# Binding the strand edges of a YncE family protein

A threonine on a loop, resting against the starting binder's helix, was the most distinctive residue of this site on the YncE family protein from Bacillus atrophaeus. Beside it, a target strand paired with the fourth strand of the 71-residue minibinder. All structures and outcomes here were computed, not measured, and real binding may differ.

Target: MNRTSNTVSEYIPAGAAPLGIAITPNGKLIYICNSGENSVSVIRTENNSELTKIQVGAVPYSIVITPNGNFAYVANQQSSNVYVINTQTNAVIKIIPVGLLPSGLDVSPDGQSVYVVNTNSNNISIIDTSTKTILQNVDTGQNPLWTDSYSER

Starting binder: MEIKRYENKEYVEFEAEWKKGNKSFRIFYRKYKDGKTLIRSEPNGDYTEEDEKEIFKFLLKANKKFKKLAQ

Predicted complex (target, then binder):
């Protein structure tokens, strides 16, 4: 009944980079989502060695790193949250509840906002990176061809 | 800093905890027999900016101790 992998692909923002991998701005570390193990691998680019894994939420699907390199945001599709990792300690310092099936992440160029596409809530959560809290949820289901009539009322 | 240790047939795991009133932060460092490691974090509470600075220093110190203990 639920074909989440196919559905998720249709709602993920088209980008140049893979969704489940991010590199720090200084190029030294790569963070990779391991959706089947509920973890993120930290890879040293110098020799492609794994420094550690980090336990995250259920089915990590997308990851972005802030422009200053200090934080990674991981969307966990099956736990409906975003984990915030401090890249200097590799500790998860915040767990932010979002909508259903968060699939896509993007970070603003100035690093002040992280956008979370909640595919099964038909909205985008906007996270303030300084407070690491939800500023706003923006409905995306306003298109009449796709609109659930309940959301217009 | 108090470090708790757990070991079974698959891994050794170390735990450290930062506490302040009703707030806490627990960090776990697991090392498997093949040398791979896993970090698990349990943030708990609404941290002030001062708390975040304290937790960052705590984590740097904990990670250093974990590395020594897991050798």
């Amino acid at each position: 009944m639920n074909r989440t992998s196919n559905t998720v692909s249709e709602y993920i923002p088209a980008g140049a980079a893979p969704l489940g991998i991010a590199i720090t701005p200084n190029g030294k570390l790569i963070y990779i989502c391991n959706s089947g193990e509920n973890s993120v691998s930290v890879i040293r680019t110098e020799n492609n060695s794994e420094l550690t894994k980090i336990q995250v939420g259920a089915v990590p699907y997308s990851i972005v790193i802030t422009p200053n390199g200090n934080f990674a945001y991981v969307a966990n599709q099956q736990s409906s949250n975003v984990y915030v990792i401090n890249t200097q300690t590799n500790a998860v310092i915040k767990i932010i509840p979002v909508g259903l099936l968060p699939s896509g992440l993007d970070v603003s160029p100035d690093g002040q906002s992280v956008y979370v596409v909640n595919t099964n809530s038909n909205n985008i959560s906007i996270i303030d990176t300084s407070t690491k809290t939800i500023l706003q949820n923006v409905d995306t289901g306003q298109n009449p061809l796709w609109t659930d009539s309940y959301s217009e009322r | 800093m108090e470090i708790k240790r757990y070991e079974n047939k698959e891994y050794v795991e170390f735990e450290a905890e930062w506490k302040k009133g009703n707030k806490s932060f627990r960090i776990f460092y697991r090392k498997y027999k093949d040398g791979k490691t896993l970090i698990r974090s349990e943030p708990n509470g609404d941290y002030t900016e001062e708390d975040e600075k304290e937790i960052f220093k705590f984590l740097l110190k904990a990670n250093k101790k974990f590395k020594k203990l897991a050798q």

Each trial changed the parent, meaning the best design so far. Changed residues always belonged to the binder.

## Trial 1

Glutamate went in place of Thr37, and threonine in place of both Leu38 and Leu59. Thr37 had hydrogen-bonded to target Leu51, Thr52 and Lys53, Leu38 had covered target Lys53 through Gln55, and Leu59 had touched target Thr89 and Ala91. Predicted binding was much weaker. Glu37 kept only its backbone's hydrogen bonds, and the shorter threonines covered less, probably loosening the interface.

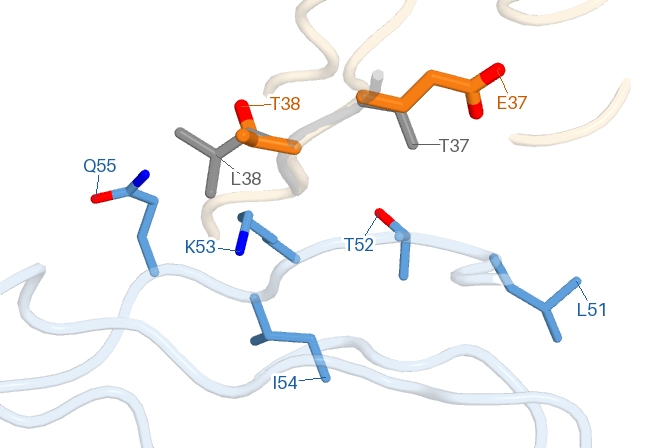
Glu37 and Thr38 near target Leu51 through Gln55, with old side chains gray, new ones orange and target residues blue. In every panel, a dashed line is a polar contact in that particular model; only those that persist from model to model count as bonds in the text.

## Trial 2

This trial put leucine in place of Phe25 and Pro43, which both touched target Ile93, and histidine in place of Leu38, across from target Lys53 through Gln55. The variant scored far below the parent. No reliable pose emerged, so contacts could not explain why.

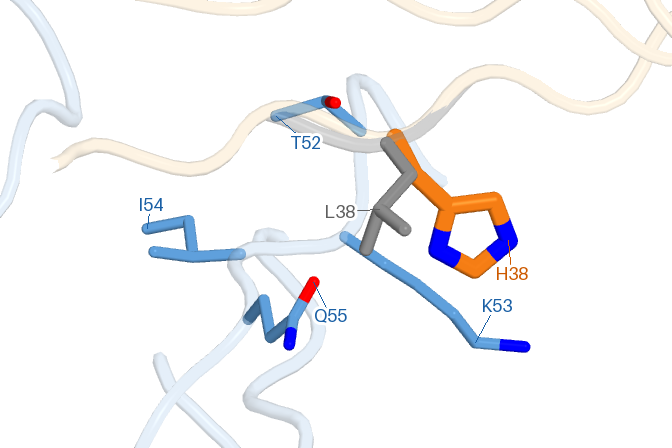
His38 overlaid on the parent's pose, near target Thr52 through Gln55.

## Trial 3

Asparagine went in place of Ile39, which lay against target Thr52 and Asn90, and isoleucine in place of Ser41, which hydrogen-bonded to the backbone of target Val92. Predicted binding was greatly reduced, and the pose was uncertain. Losing nonpolar packing at 39 or crowding position 41 might have been responsible.

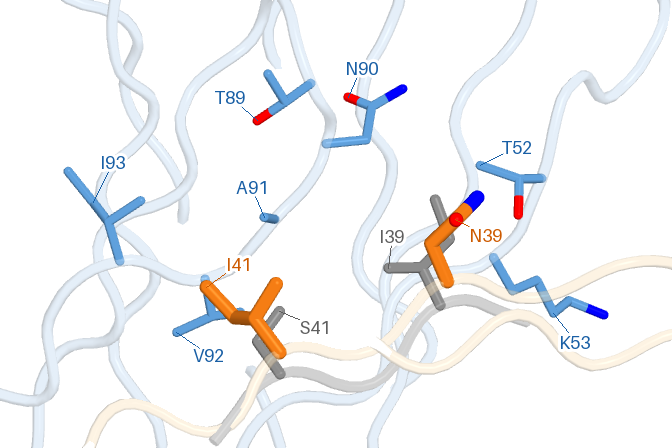
Asn39 and Ile41 overlaid on the parent's pose, near target Thr52, Asn90 and Val92.

## Trial 4

Phenylalanine in place of Leu38 came with methionine in place of Phe56. The leucine had spanned target Lys53 through Gln55, and Phe56 had met target Asn86, Gln88 and Thr89. The pair was predicted to weaken binding. Phe38 missed Ile54 and Met56 missed Asn86, suggesting a looser fit.

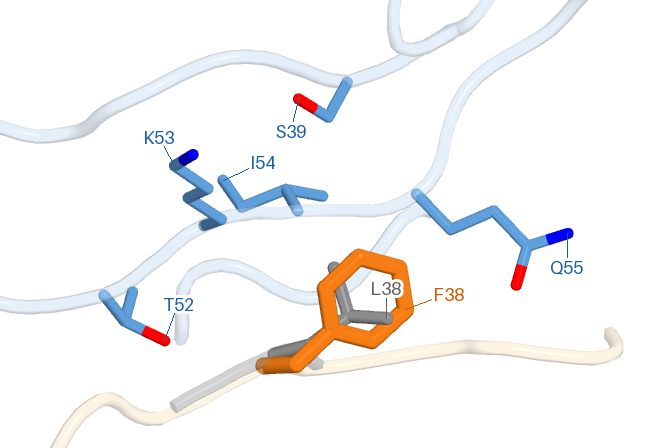
Phe38 near target Lys53, Ile54 and Gln55.

## Trial 5

Tryptophan went in place of Phe25 and phenylalanine in place of Pro43, both neighbors of target Ile93, with isoleucine in place of Leu38, opposite target Ile54. By the score, the result was far inferior. The binder could not be placed reliably, perhaps because the larger rings lacked room.

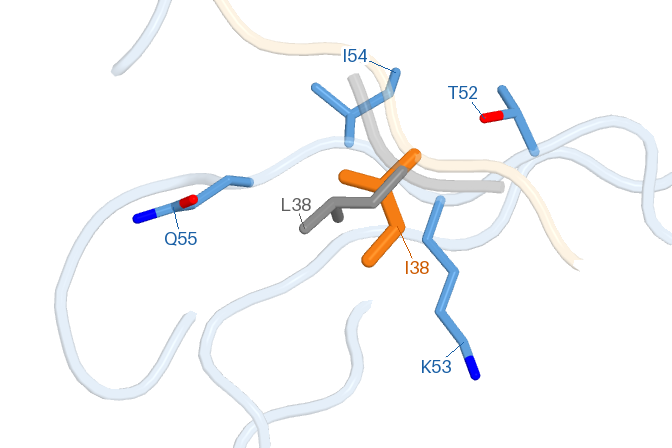
Ile38 overlaid on the parent's pose, near target Thr52 through Gln55.

## Trial 6

The changes were lysine in place of Glu2, which had no lasting target contact, and serine in place of Arg40, which leaned on target Gln55. Predicted binding was stronger, and this design became the parent. Ser40 kept that contact and added a hydrogen bond to Gln55. A short hydroxyl side chain may suit the neighboring amide, though neither change was tested alone.

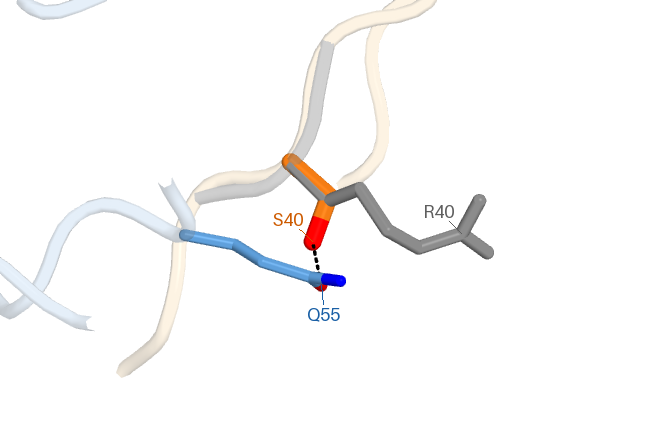
Ser40 beside target Gln55.

## Trial 7

Glycine went in place of Ser41, valine in place of Pro43, and phenylalanine in place of Leu59. These had touched target Val92, Ile93, and Thr89 with Ala91, respectively. Predicted binding fell sharply, with no trustworthy pose. A more flexible strand or crowding under the helix were possible causes.

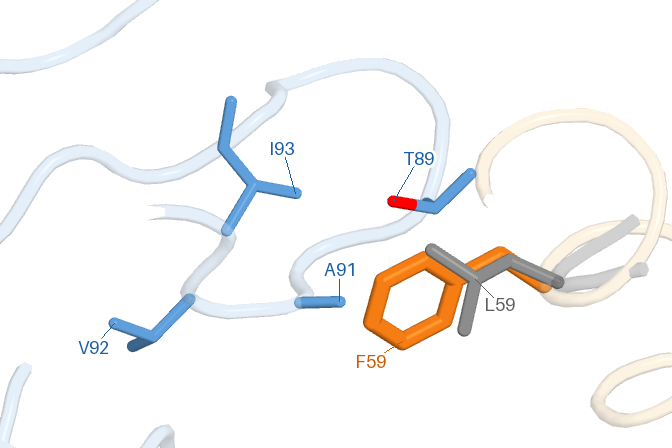
Phe59 overlaid on the parent's pose, near target Thr89 and Ala91.

## Trial 8

This trial put leucine in place of Phe25 and Ile39, and methionine in place of Leu60. The old residues had contacted target Val92 and Ile93, Thr52 and Asn90, and Thr89, respectively. The design scored well below the parent. Met60 still reached Thr89, but Leu25 only grazed Val92 and Leu39 lost Thr52. The lost packing apparently outweighed new salt bridges to target Lys94 and Lys132.

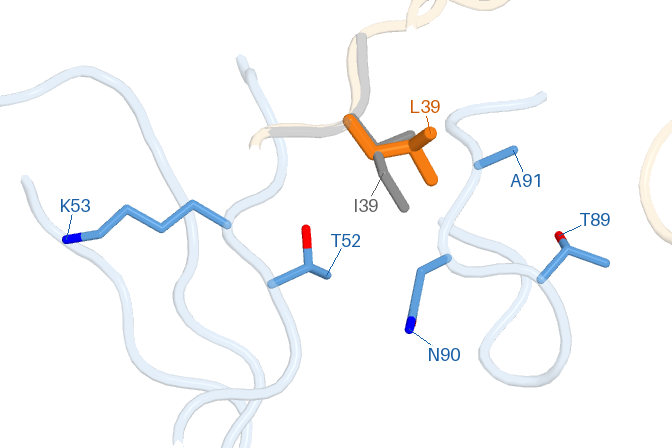
Leu39 near target Thr52 and Asn90.

## Trial 9

Alanine went in place of Ser41, glutamate in place of Tyr47, and glutamine in place of Asn63. Ser41 and Asn63 had hydrogen-bonded to the backbones of target Val92 and Thr89, while Tyr47 brushed target Ile93. Predicted binding was essentially unchanged, and the parent stayed. Ala41 still touched Val92, suggesting that small size mattered more than the hydroxyl. Gln63 kept the bond to Thr89 and added packing there.

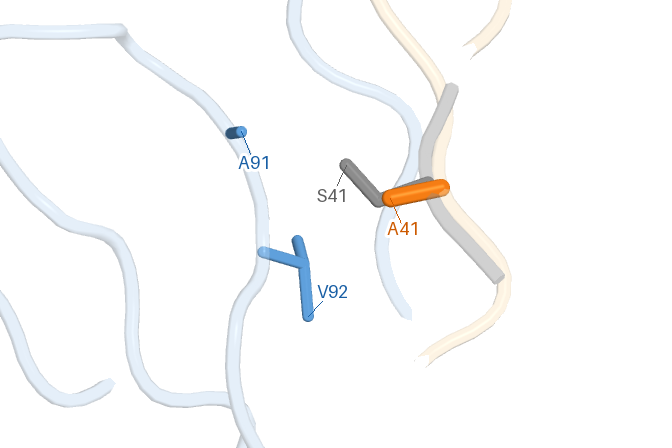
Ala41 beside target Ala91 and Val92.

## Trial 10

The changes were asparagine in place of Thr37, tryptophan in place of Ile39, and histidine in place of Asn63. Thr37 had bonded to target Leu51 through Lys53, Ile39 had touched target Thr52 and Asn90, and Asn63 had bonded to target Thr89. Together they were predicted to weaken binding greatly. Trp39 kept the same partners, but Asn37's backbone no longer bonded to Thr52 and His63 merely touched Thr89. These lost hydrogen bonds may have contributed.

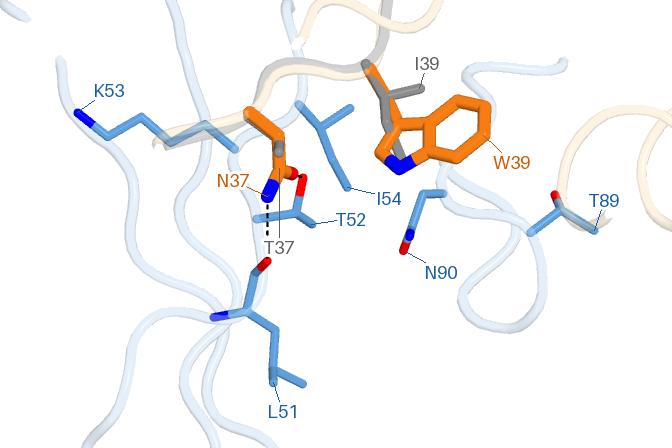
Trp39 and Asn37 near target Leu51, Thr52, Lys53 and Asn90.

## Trial 11

Histidine in place of Leu38 accompanied valine in place of Ile39, where the old pair lay along target Thr52 through Gln55. Predicted binding was far weaker. Without a dependable pose, reduced nonpolar packing along the paired strands was only a guess.

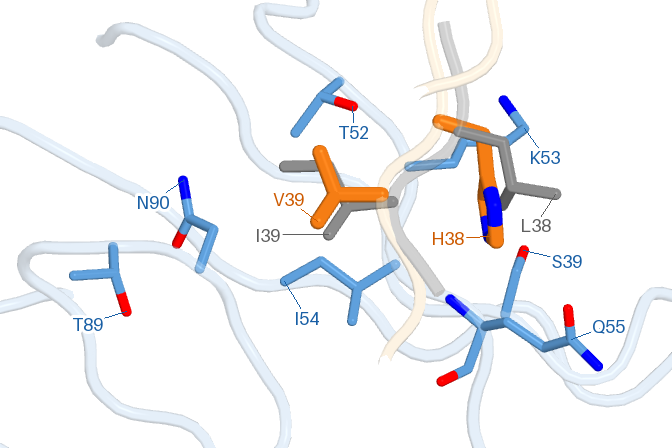
Val39 and His38 overlaid on the parent's pose, near target Thr52 through Gln55 and Asn90.

## Trial 12

Isoleucine went in place of both Asn44 and Leu59, and glutamine in place of Asn63. Asn44 had no steady partner, Leu59 touched target Thr89 and Ala91, and Asn63 bonded to the Thr89 backbone. Predicted binding improved, and all three changes were carried forward. The new residues kept the same contacts, and Ser40 even lost its hydrogen bond to target Gln55, so contacts did not explain the gain.

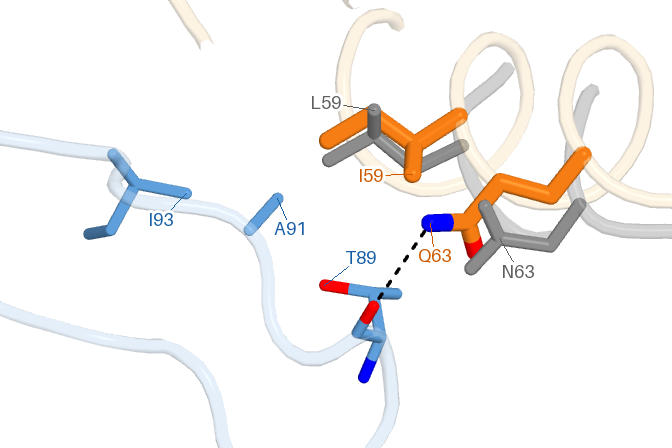
Ile59 and Gln63 near target Thr89 and Ala91.

## Trial 13

This trial put valine in place of Phe25, arginine in place of Leu38, and methionine in place of Pro43. Phe25 and Pro43 had together covered target Val92, Ile93 and Ile95, while Leu38 lay on target Lys53 through Gln55. The variant scored far below the parent and had no reliable pose. Lost nonpolar cover, or repulsion between Arg38 and Lys53, might have contributed.

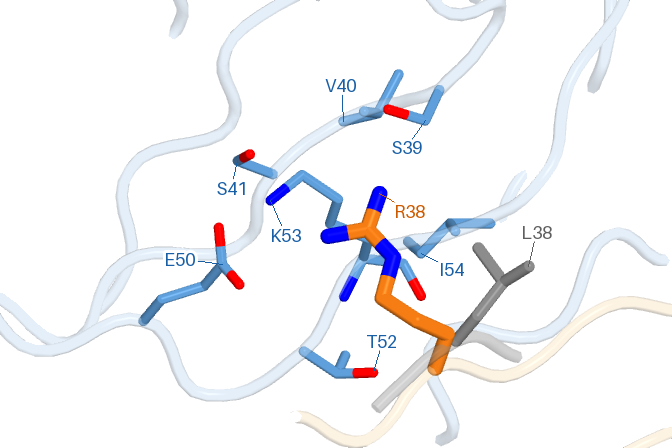
Arg38 overlaid on the parent's pose, near target Glu50, Thr52 and Lys53.

## Trial 14

Valine went in place of Leu38 and Ile59, and glycine in place of Ser41. They had touched target Lys53 through Gln55, Thr89 with Ala91, and Val92, respectively. Predicted binding was greatly reduced. Val38 reached only Lys53, Val59 only Thr89, and Gly41 scarcely met Val92. The smaller residues probably left gaps.

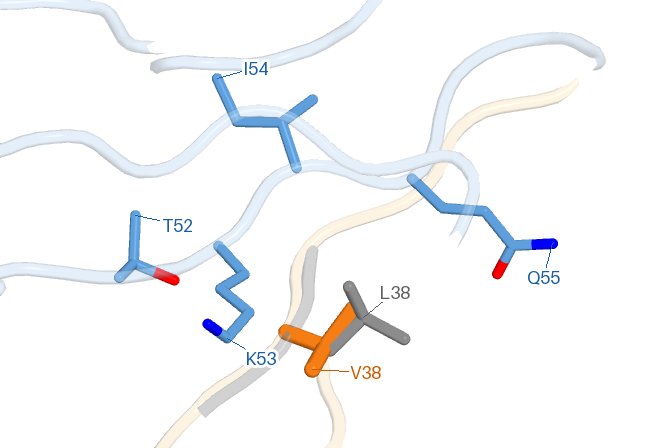
Val38 near target Lys53, Ile54 and Gln55.

## Trial 15

The changes were serine in place of Thr37, histidine in place of Pro43, and methionine in place of Leu60. The old residues had met target Thr52 and Lys53, Ile93 and Ile95, and Thr89, respectively. This design was far inferior by the score. It took a different pose, with Ser37 by target Ile23 and Pro25, His43 by target Ala17 and Pro18, and Met60 by target Ile43 and Asn48. The original fit had presumably become less favorable.

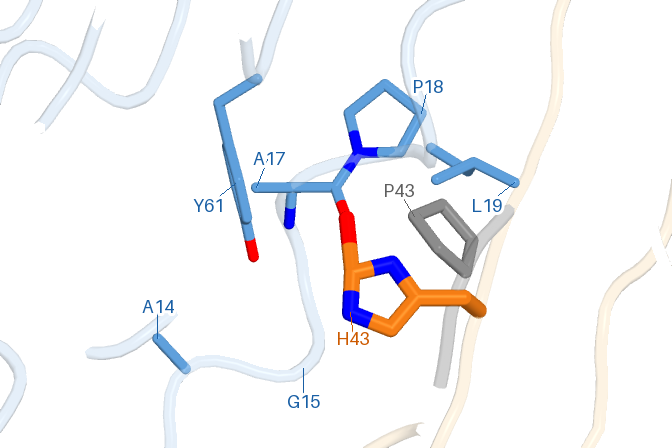
His43 near target Ala17 and Pro18, with the old binder overlaid on the new pose.

## Trial 16

Isoleucine went in place of Lys31, which had no steady partner, tyrosine in place of Leu38, which covered target Lys53 through Gln55, and leucine in place of Ile39, which touched target Thr52 and Asn90. Predicted binding was weaker. Leu39 kept its contacts, while Tyr38 hydrogen-bonded to target Glu37 but left Ile54 and Gln55, apparently a poor exchange.

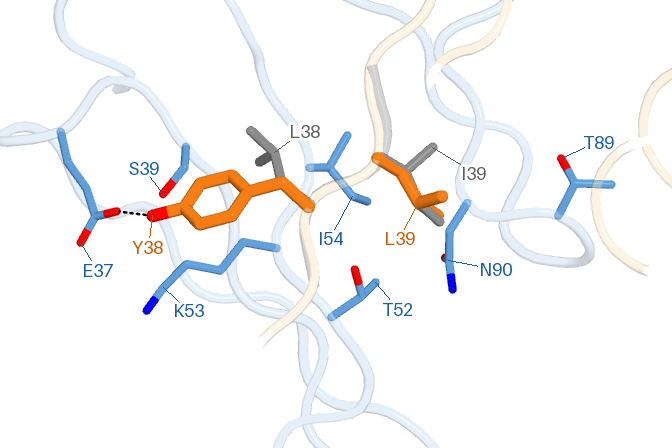
Leu39 and Tyr38 near target Glu37, Thr52, Lys53 and Asn90.

## Trial 17

Tyrosine in place of Leu38, on target Lys53 through Gln55, came with lysine in place of Ser24 and leucine in place of Ile59. Ser24 had no lasting contact, and Ile59 touched target Thr89 and Ala91. The variant scored below the parent. Leu59 kept both partners, but Tyr38 reached only Lys53, again suggesting that a ring fitted poorly there.

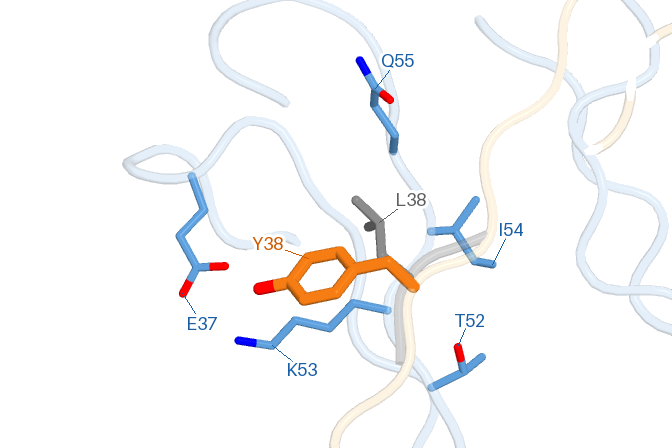
Tyr38 near target Glu37 and Lys53 through Gln55.

## Trial 18

Valine went in place of Ile39, beside target Thr52 and Asn90, and phenylalanine in place of Ile59, beside target Thr89 and Ala91. The pair was predicted to weaken binding severely. No convincing pose remained, and either a gap at 39 or crowding at 59 was plausible.

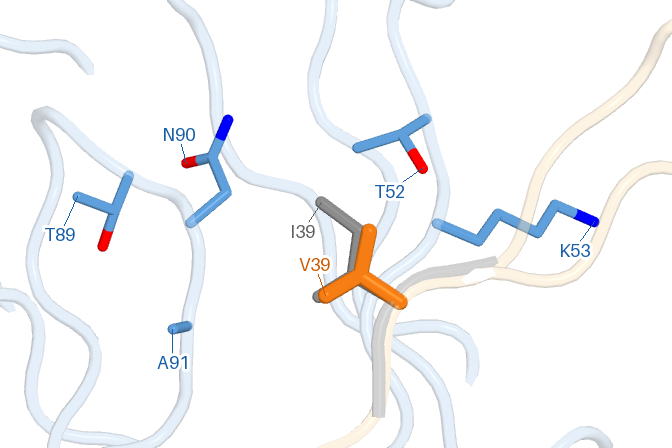
Val39 overlaid on the parent's pose, near target Thr52 and Asn90.

## Trial 19

Glutamate went in place of both Lys9, which had no steady partner, and Phe56, which rested on target Gln88 and Thr89. Predicted binding was about the same, and the parent was retained. Glu56 hydrogen-bonded to target Asn86, perhaps offsetting the lost packing on this polar patch.

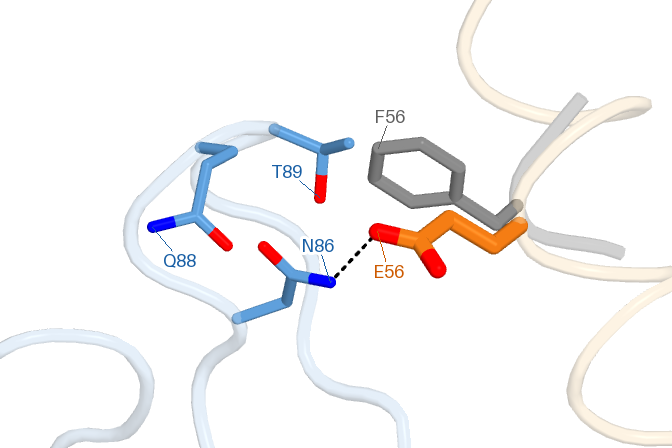
Glu56 near target Asn86, Gln88 and Thr89.

## What the predictions favor

The best design came from trial 12 and carried Lys2, Ser40, Ile44, Ile59 and Gln63. It scored far above the start, with a confidently predicted interface.

Final binder: MKIKRYENKEYVEFEAEWKKGNKSFRIFYRKYKDGKTLISSEPIGDYTEEDEKEIFKFILKAQKKFKKLAQ

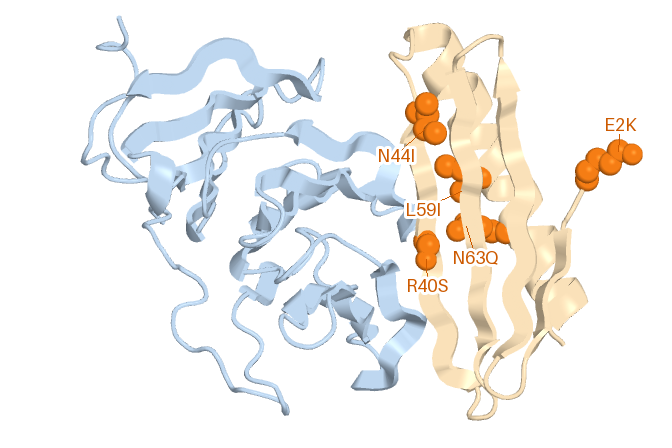
The final complex, with the target pale blue, the binder pale orange and side chains differing from the start as orange spheres.

Because changes always came in groups, preferences at single positions remained inferences. The predictions favored a binder strand paired with target Lys53 and Gln55, with Thr37 bonding to target Thr52, Leu38 spanning target Lys53 through Gln55, and Ile39 against target Thr52 and Asn90. They also favored a small side chain, serine or alanine, at binder position 41 beside target Val92, with Phe25 and Pro43 covering the nonpolar patch around target Ile93.

Around target Thr89, the predictions favored isoleucine or leucine at binder position 59, leucine at 60, and an amide at 63 to bond with the target backbone. Polar residues could be accommodated at binder positions 40 and 56. The choices to avoid, judging by the variants that scored lower, were replacing Phe25, Thr37, Leu38, Ile39 or Pro43, even with similar residues, putting glycine or a bulky residue at 41, and putting a ring or a shorter side chain at 59.